Client: My target is a tetratricopeptide repeat protein from a Flavobacteriales bacterium, possibly just one domain of it. How does my 71-residue minibinder sit on it?

Target sequence: MRKSFLPLLLLLLGACNGKDPASLCEKFYKPYPDMVSDRARTPDNTTFLDAMALYNDGDYAGAVTGLDRAIARDPGNSAMRMYLVSANLGAGDAYKAEMHIDFLENQADKSYRDQVDWYNALCWLCEGDTARADKQAHYIMSKPHTYKREAQALVEALKK

Starting design: MSLEERIEELDQAILRVRQLLAQAYQQFIDAEGDPEEEARLSAEIDRLEKEYKRLKYARNKVQQALNAAQQ

Predicted structure:
């Protein structure tokens, strides 16, 4: 006697109503593109690149485990932080993703400013804080920005 | 305590944990070659990251309550 698929299926159906924050989180999340796996492998970057292979496979929980190991030895590495933001969101841990957003916001390297703006909005959306996600999307729309079109789409999706 | 005061308290706790994390990361780097100290610091980093997440979650819940009270 298997207790099995019916309760799980019902939970999945409940999560897909299309207007709830969880459904919008799935709709708007896209993994940040891998721009590092083309690097030559060295002893210093092998942990990072191994984690990025998992990331490219869509194994975000595995990627988080590897990236957590890599960042511990290089805590100022903004690229590792940015992939930790993206991987934690992909793994369903928006609060841990937001922790890495907070670190990026407090680092001198501002290379990821536009990504931080947008992925912070995604963190709040995926946390169910649609008020802050909406406010952030409007902020992104108000200026020249890499994610202006995504922010416009999010504002439209939250209007109902 | 007001919901605004609770948010301020949580924001100060979050800042304090982030500072402790930054210190723990530096200590972990400095402990290279000492496996016992590396293991202790790795566990401390894990604990602090979990606390940071817990505080962010708590802050989100207080913020939702504040937003509802202002409707």
């Amino acid at each position: 006697m298997r207790k099995s698929f019916l309760p799980l299926l019902l939970l999945l159906l409940g999560a897909c109503n299309g207007k709830d924050p969880a459904s919008l989180c799935e709709k708007f999340y896209k993994p940040y593109p891998d721009m590092v796996s083309d690097r030559a492998r060295t002893p210093d970057n092998t942990t990072f690149l191994d984690a990025m292979a998992l990331y490219n496979d869509g194994d975000y929980a595995g990627a988080v485990t590897g990236l957590d190991r890599a960042i511990a030895r290089d805590p100022g590495n903004s690229a590792m932080r940015m992939y930790l933001v993206s991987a934690n969101l992909g793994a369903g841990d928006a609060y841990k993703a937001e922790m890495h957003i907070d670190f990026l916001e407090n680092q001198a390297d501002k290379s990821y400013r536009d990504q931080v703006d947008w992925y912070n909005a995604l963190c709040w959306l995926c946390e169910g804080d649609t008020a802050r996600a909406d406010k952030q999307a409007h902020y992104i729309m108000s200026k020249p920005h890499t994610y202006k079109r995504e922010a416009q789409a999010l504002v439209e999706a939250l209007k109902k | 305590m007001s919901l605004e005061e609770r948010i301020e308290e949580l924001d100060q706790a979050i800042l304090r944990v982030r500072q402790l994390l930054a210190q723990a990361y530096q200590q972990f780097i400095d402990a290279e070659g000492d496996p016992e100290e590396e293991a202790r610091l790795s566990a401390e980093i894990d604990r602090l990251e979990k606390e940071y997440k817990r505080l962010k979650y708590a802050r989100n819940k207080v913020q939702q309550a504040l937003n509802a009270a202002q409707q």

Consultant: Every structure and binding outcome here is computed, and nothing is measured. The binder lays two helices across a mostly helical site. On helix 1, R18 and L21 rest against target F103, while Y25, F28 and I29 cover the patch around target A72, R73 and P75. Helix 2 runs from target R73 past Y95, K96, M99 and D102 to E127 and R132. Each round changes the best design so far, which we call the parent.

Client: The first round is E38→W. Is that a poorer binder than the parent?

Consultant: Yes, it is predicted to be far poorer. E38, on helix 2, forms a salt bridge with target R73. Tryptophan replaces that charge with a bulky ring, and the variant has no reliable docked position. Either the lost pairing or the added size could be responsible.

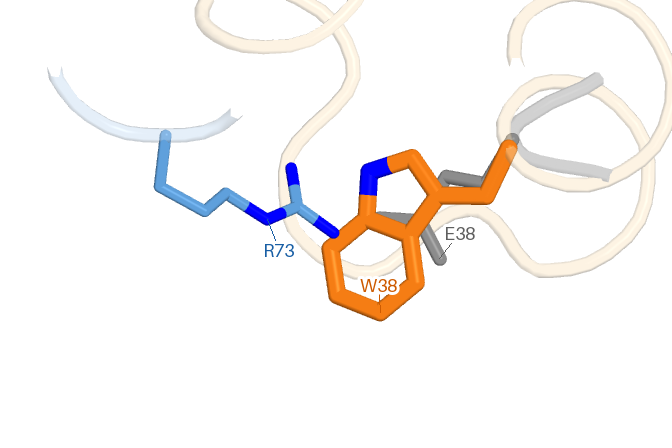
E38→W, overlaid on the parent's pose near target R73, with the old side chain gray, the new one orange and target residues blue. Each close-up shows one of several predicted models, with close polar atoms joined by dashes; the description keeps to bonds found in a majority of the models.

Client: Would you class Y57→L as affinity-enhancing, affinity-reducing or neutral?

Consultant: Strongly affinity-reducing, by prediction. Y57, on helix 2, lies against target Y95, and with leucine the binder finds no convincing placement. Leucine is hydrophobic too, but may lack the reach and flat face to cover that ring.

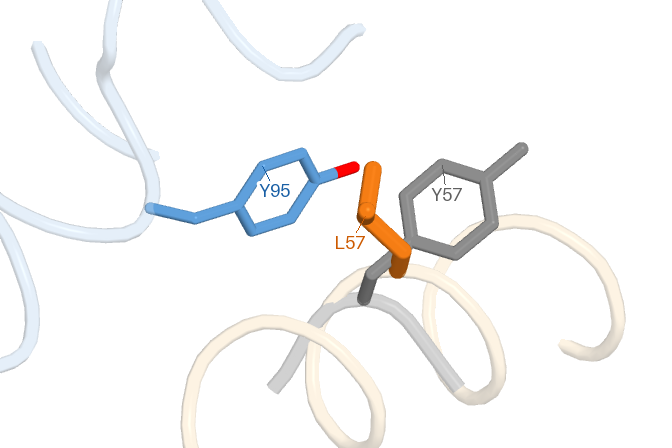
Y57→L beside target Y95.

Client: Does E49→F make a better binder?

Consultant: No, the prediction is a much worse one. E49, on helix 2, pairs with target K96 and touches M99, though it also sits near the like charge of D68. Phenylalanine removes both attraction and repulsion and may be too large here. How this variant would dock is uncertain.

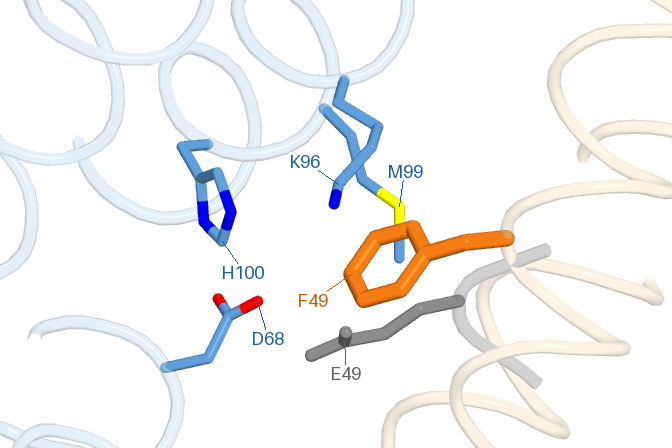
E49→F among target D68, K96, M99 and H100.

Client: Suppose I claim that R18→V and the parent bind about equally. True or false?

Consultant: False; the variant is expected to bind far worse. R18 leans on target F103 from helix 1, and no dependable complex emerges with valine. The short side chain plausibly cannot provide the same coverage.

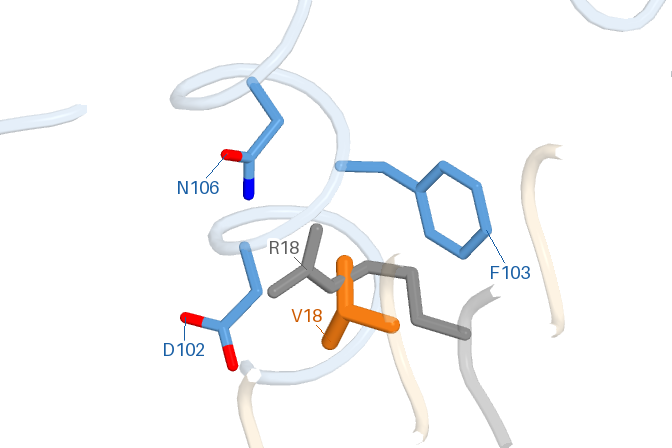
R18→V near target D102, F103 and N106.

Client: Tell me whether N60→Y leaves binding better or worse.

Consultant: Much worse, as modelled. N60, on helix 2, touches target Y95 and hydrogen-bonds both to it and to the backbone of E127. Tyrosine is unlikely to reproduce that compact arrangement, and the binder's position becomes uncertain. The parent is still the starting design.

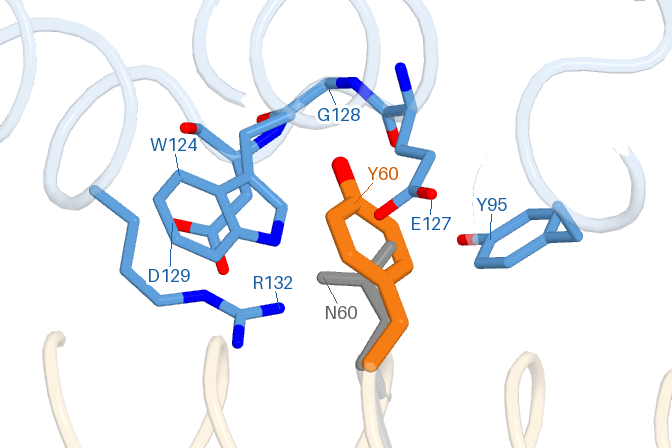
N60→Y, overlaid on the parent's pose among target Y95, W124, E127, G128, D129 and R132.

Client: Is Y57→K a poorer binder than the parent?

Consultant: Yes, it is computed to be poorer, though less drastically than the leucine variant. Lysine still reaches target Y95, as tyrosine does. Its long chain may stand in for part of the ring, while offering a narrower, more flexible surface.

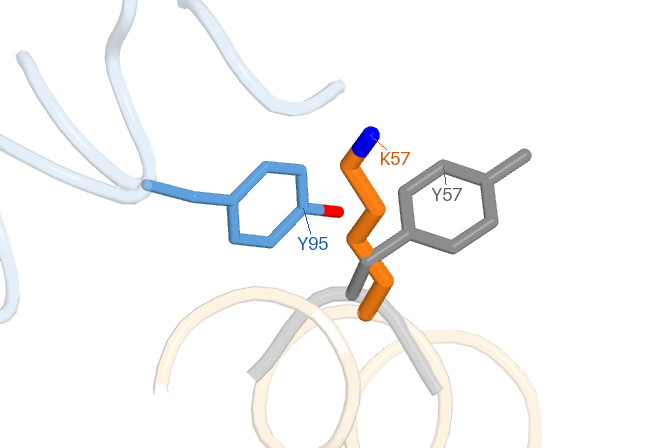
Y57→K beside target Y95.

Client: How would you classify K53→T for affinity?

Consultant: Affinity-enhancing, in the prediction. K53, on helix 2, forms a salt bridge with target D93 and touches Y95. Threonine gives up the bridge but fits against both Y95 and K96. A compact, neutral side chain may suit a spot so near the target's own lysine. This variant becomes the parent.

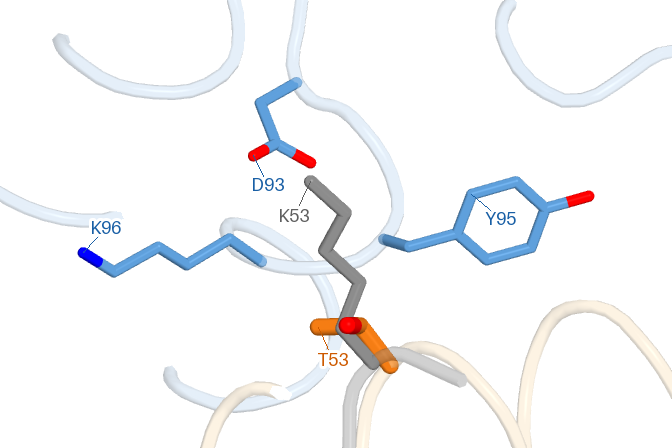
K53→T with target D93, Y95 and K96.

Client: Does N60→S improve the binder?

Consultant: No, it is predicted to bind much worse, with no trustworthy docking. Serine is polar but shorter than asparagine, so it may miss the hydrogen bonds to target Y95 and E127 that this parent seems to rely on.

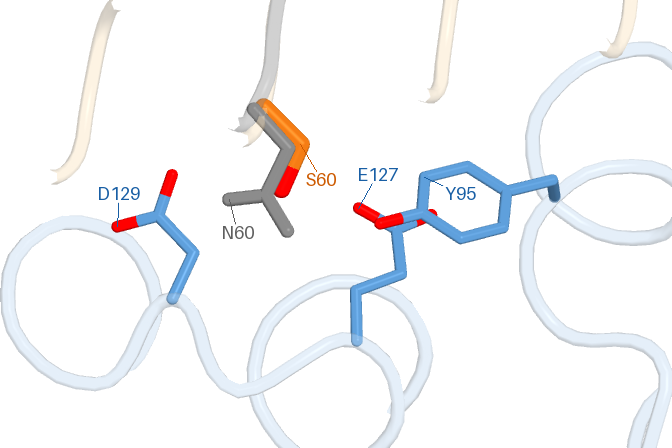
N60→S, overlaid on the parent's pose near target Y95, E127 and D129.

Client: True or false: L21→F binds about as well as the parent?

Consultant: False; modelled binding is far worse. L21, on helix 1, sits against target F103. Phenylalanine could in principle stack there, but the complex no longer takes a well-defined form. The larger, rigid ring may crowd the space.

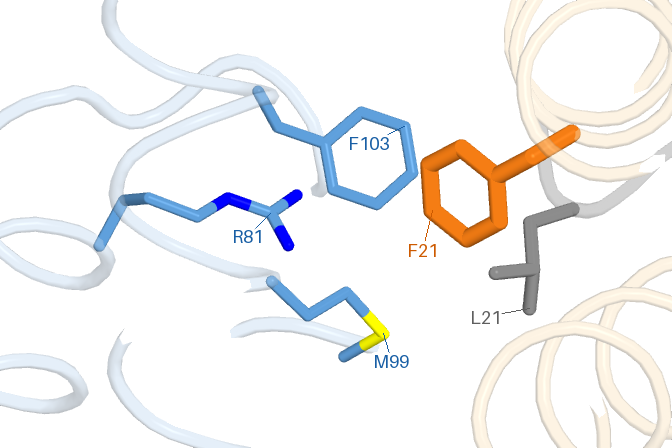
L21→F among target R81, M99 and F103.

Client: Does Q64→I leave binding better or worse?

Consultant: Better, by prediction. Q64, late in helix 2, only grazes target E127 and G128. Isoleucine settles against D129 in the adjoining loop, and binder N67 gains a hydrogen bond to D129. The branched side chain may seat this end of the helix more snugly. The parent now carries T53 and I64.

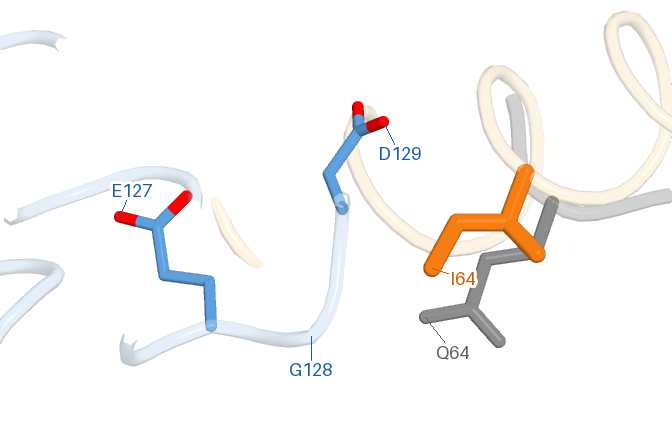
Q64→I beside target E127, G128 and D129.

Client: Is Q63→R a poorer binder than that parent?

Consultant: Yes, it is expected to be poorer. Q63, on helix 2, rests against target R132. Arginine puts a positive charge there, where binder R59 already supplies one, and the hydrogen bond from N67 to target D129 disappears. Repulsion is a likely contributor.

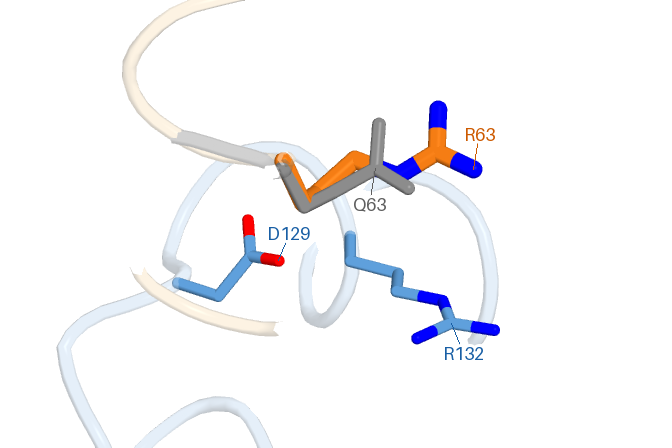
Q63→R near target D129 and R132.

Client: Is E49→V affinity-enhancing, affinity-reducing or neutral?

Consultant: It is computed to be sharply affinity-reducing. Valine touches target Y95, K96 and M99, but loses the salt bridge to K96, and the binder shifts. On helix 1, L21 leaves target F103 and Y25 trades A72 and P75 for D68, while F28 picks up R69 and I29 picks up A72. The new contacts apparently do not make up for the old seating.

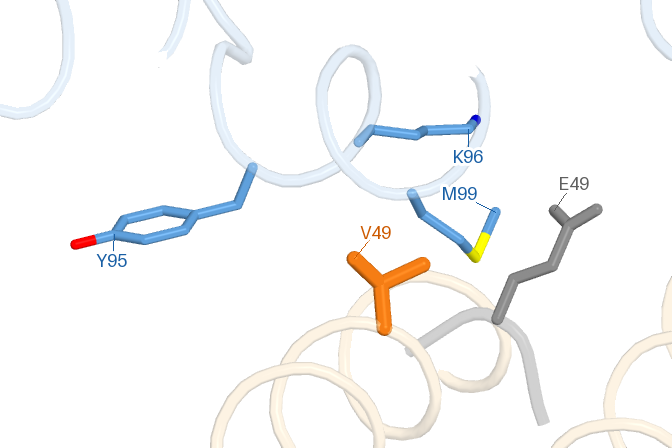
E49→V with target Y95, K96 and M99.

Client: Do R18→F, I29→V, E49→T and N60→S together make a better binder?

Consultant: Yes, the prediction says they do. Where R18 touches only target F103, F18 spreads across D102, F103 and N106. V29 keeps the contact with P75. T49 lies against K96 and M99, with neither the salt bridge nor the repulsion from D68. S60 still touches Y95 but lacks asparagine's hydrogen bonds. Elsewhere, binder L21 moves from F103 to M99, I64 adds G128, and Y52 stops packing against D102.

The broader coverage by F18 may help, but no single change can take the credit. N60→S fares badly alone in an earlier parent, so its effect seems to depend on context. All four changes carry forward.

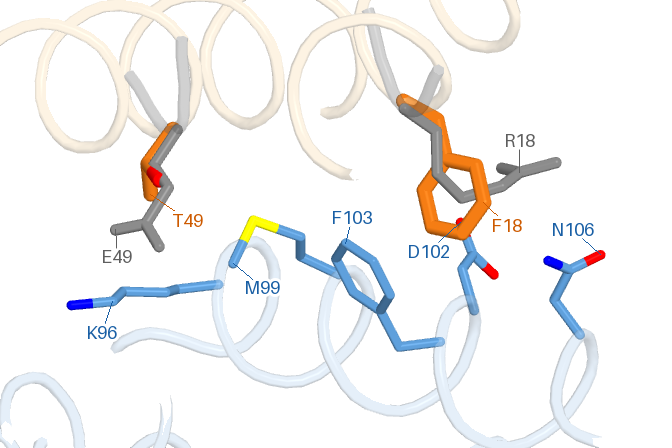
R18→F and E49→T with target K96, M99, D102, F103 and N106.

Client: I claim that F18→L, L21→V, Y25→A and V29→I together leave binding about equal. True or false?

Consultant: False; predicted binding is far worse. All four lie on helix 1. L18 keeps target D102 and F103 but loses N106, and V21 touches F103 instead of M99. Y25 spans I71, A72, P75 and F103, whereas alanine only brushes P75. I29 stays on P75. Binder Y52 gains hydrogen bonds to the backbone of E98 and M99, but T53 loses K96 and I64 loses G128. Shrinking three side chains probably leaves the interface underfilled, though their effects cannot be separated.

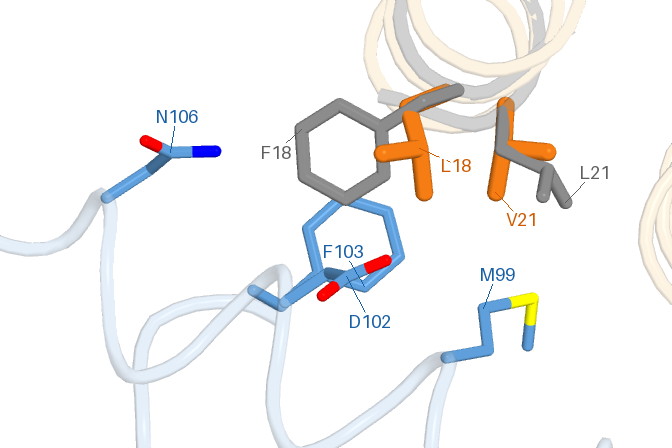
F18→L and L21→V near target M99, D102, F103 and N106.

Client: What about Y25→L, E32→Y, T53→A and Q63→M together: better or worse?

Consultant: Much worse, as modelled. L25 retains only target F103 from tyrosine's broad patch. Position 32, in the binder's loop, hardly reaches R73 with either side chain. A53 loses K96 and only skims Y95, and M63 touches D129 instead of R132. Binder L21 regains F103 and S60 hydrogen-bonds to the E127 backbone, but I64 and N67 both lose D129. With losses on both helices, no one change can be blamed.

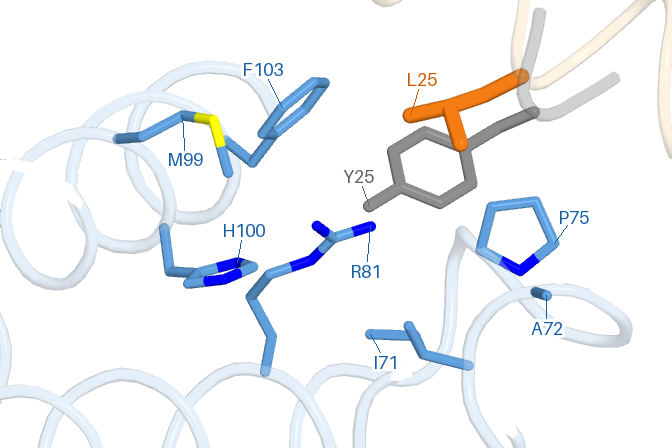
Y25→L among target I71, A72, P75, R81, M99, H100 and F103.

Client: Is Y57→F a poorer binder than the parent?

Consultant: No, it is predicted to be about equivalent. Phenylalanine lies against target Y95 just as tyrosine does. Taken with the leucine and lysine results, this suggests the ring matters and the hydroxyl adds little. The parent keeps Y57.

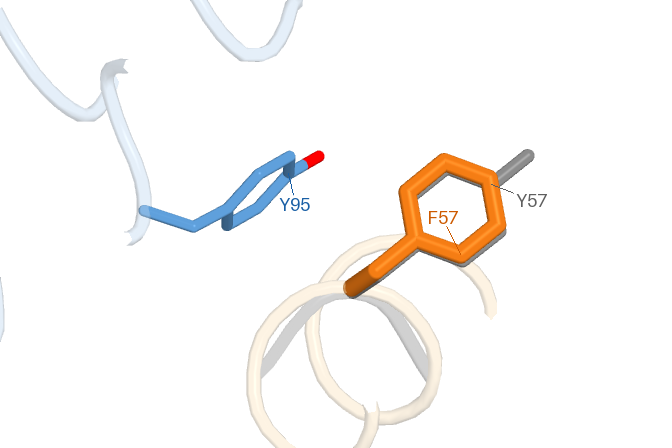
Y57→F beside target Y95.

Client: Which design is best overall?

Consultant: The one from round 13, carrying R18→F, I29→V, E49→T, K53→T, N60→S and Q64→I. It is predicted to bind far better than the start, with a confidently modelled interface.

Best design: MSLEERIEELDQAILRVFQLLAQAYQQFVDAEGDPEEEARLSAEIDRLTKEYTRLKYARSKVQIALNAAQQ

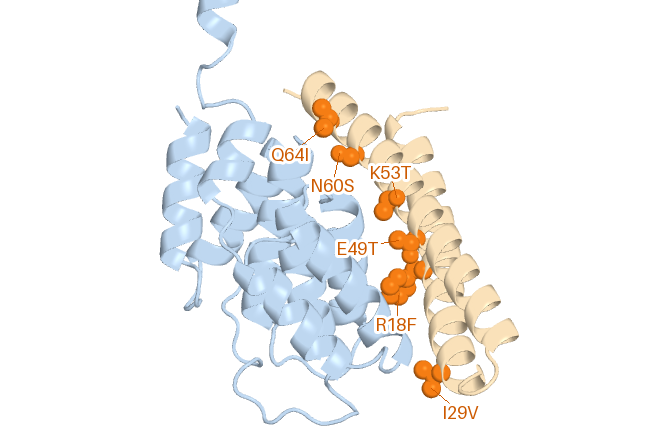
The whole final complex, with the target pale blue, the binder pale orange and side chains that differ from the start as orange spheres.

Client: So what does this target want from a binder?

Consultant: On helix 1, the predictions favor broad, mostly aromatic coverage: F18 over target F103, L21 against M99, and Y25, F28 and V29 on the patch from I71 to P75. Support for F18 and Y25 comes from grouped changes, so it is less direct.

On helix 2, they favor an acid at 38 facing target R73, compact threonine at 53 against Y95 and K96, and an aromatic ring at 57 on Y95. Isoleucine at 64 suits the loop at G128 and D129, with binder N67 bonding to D129. Binder Y52 and K56 make polar contacts with D102 in the best design, but neither is varied. T49 and S60 are supported only alongside F18 and V29.

The predictions argue against bulky rings at 21, 38, 49 and 60, valine at 18 or 49, leucine or lysine at 57, shrinking several helix 1 side chains at once, and a positive charge at 63 beside target R132.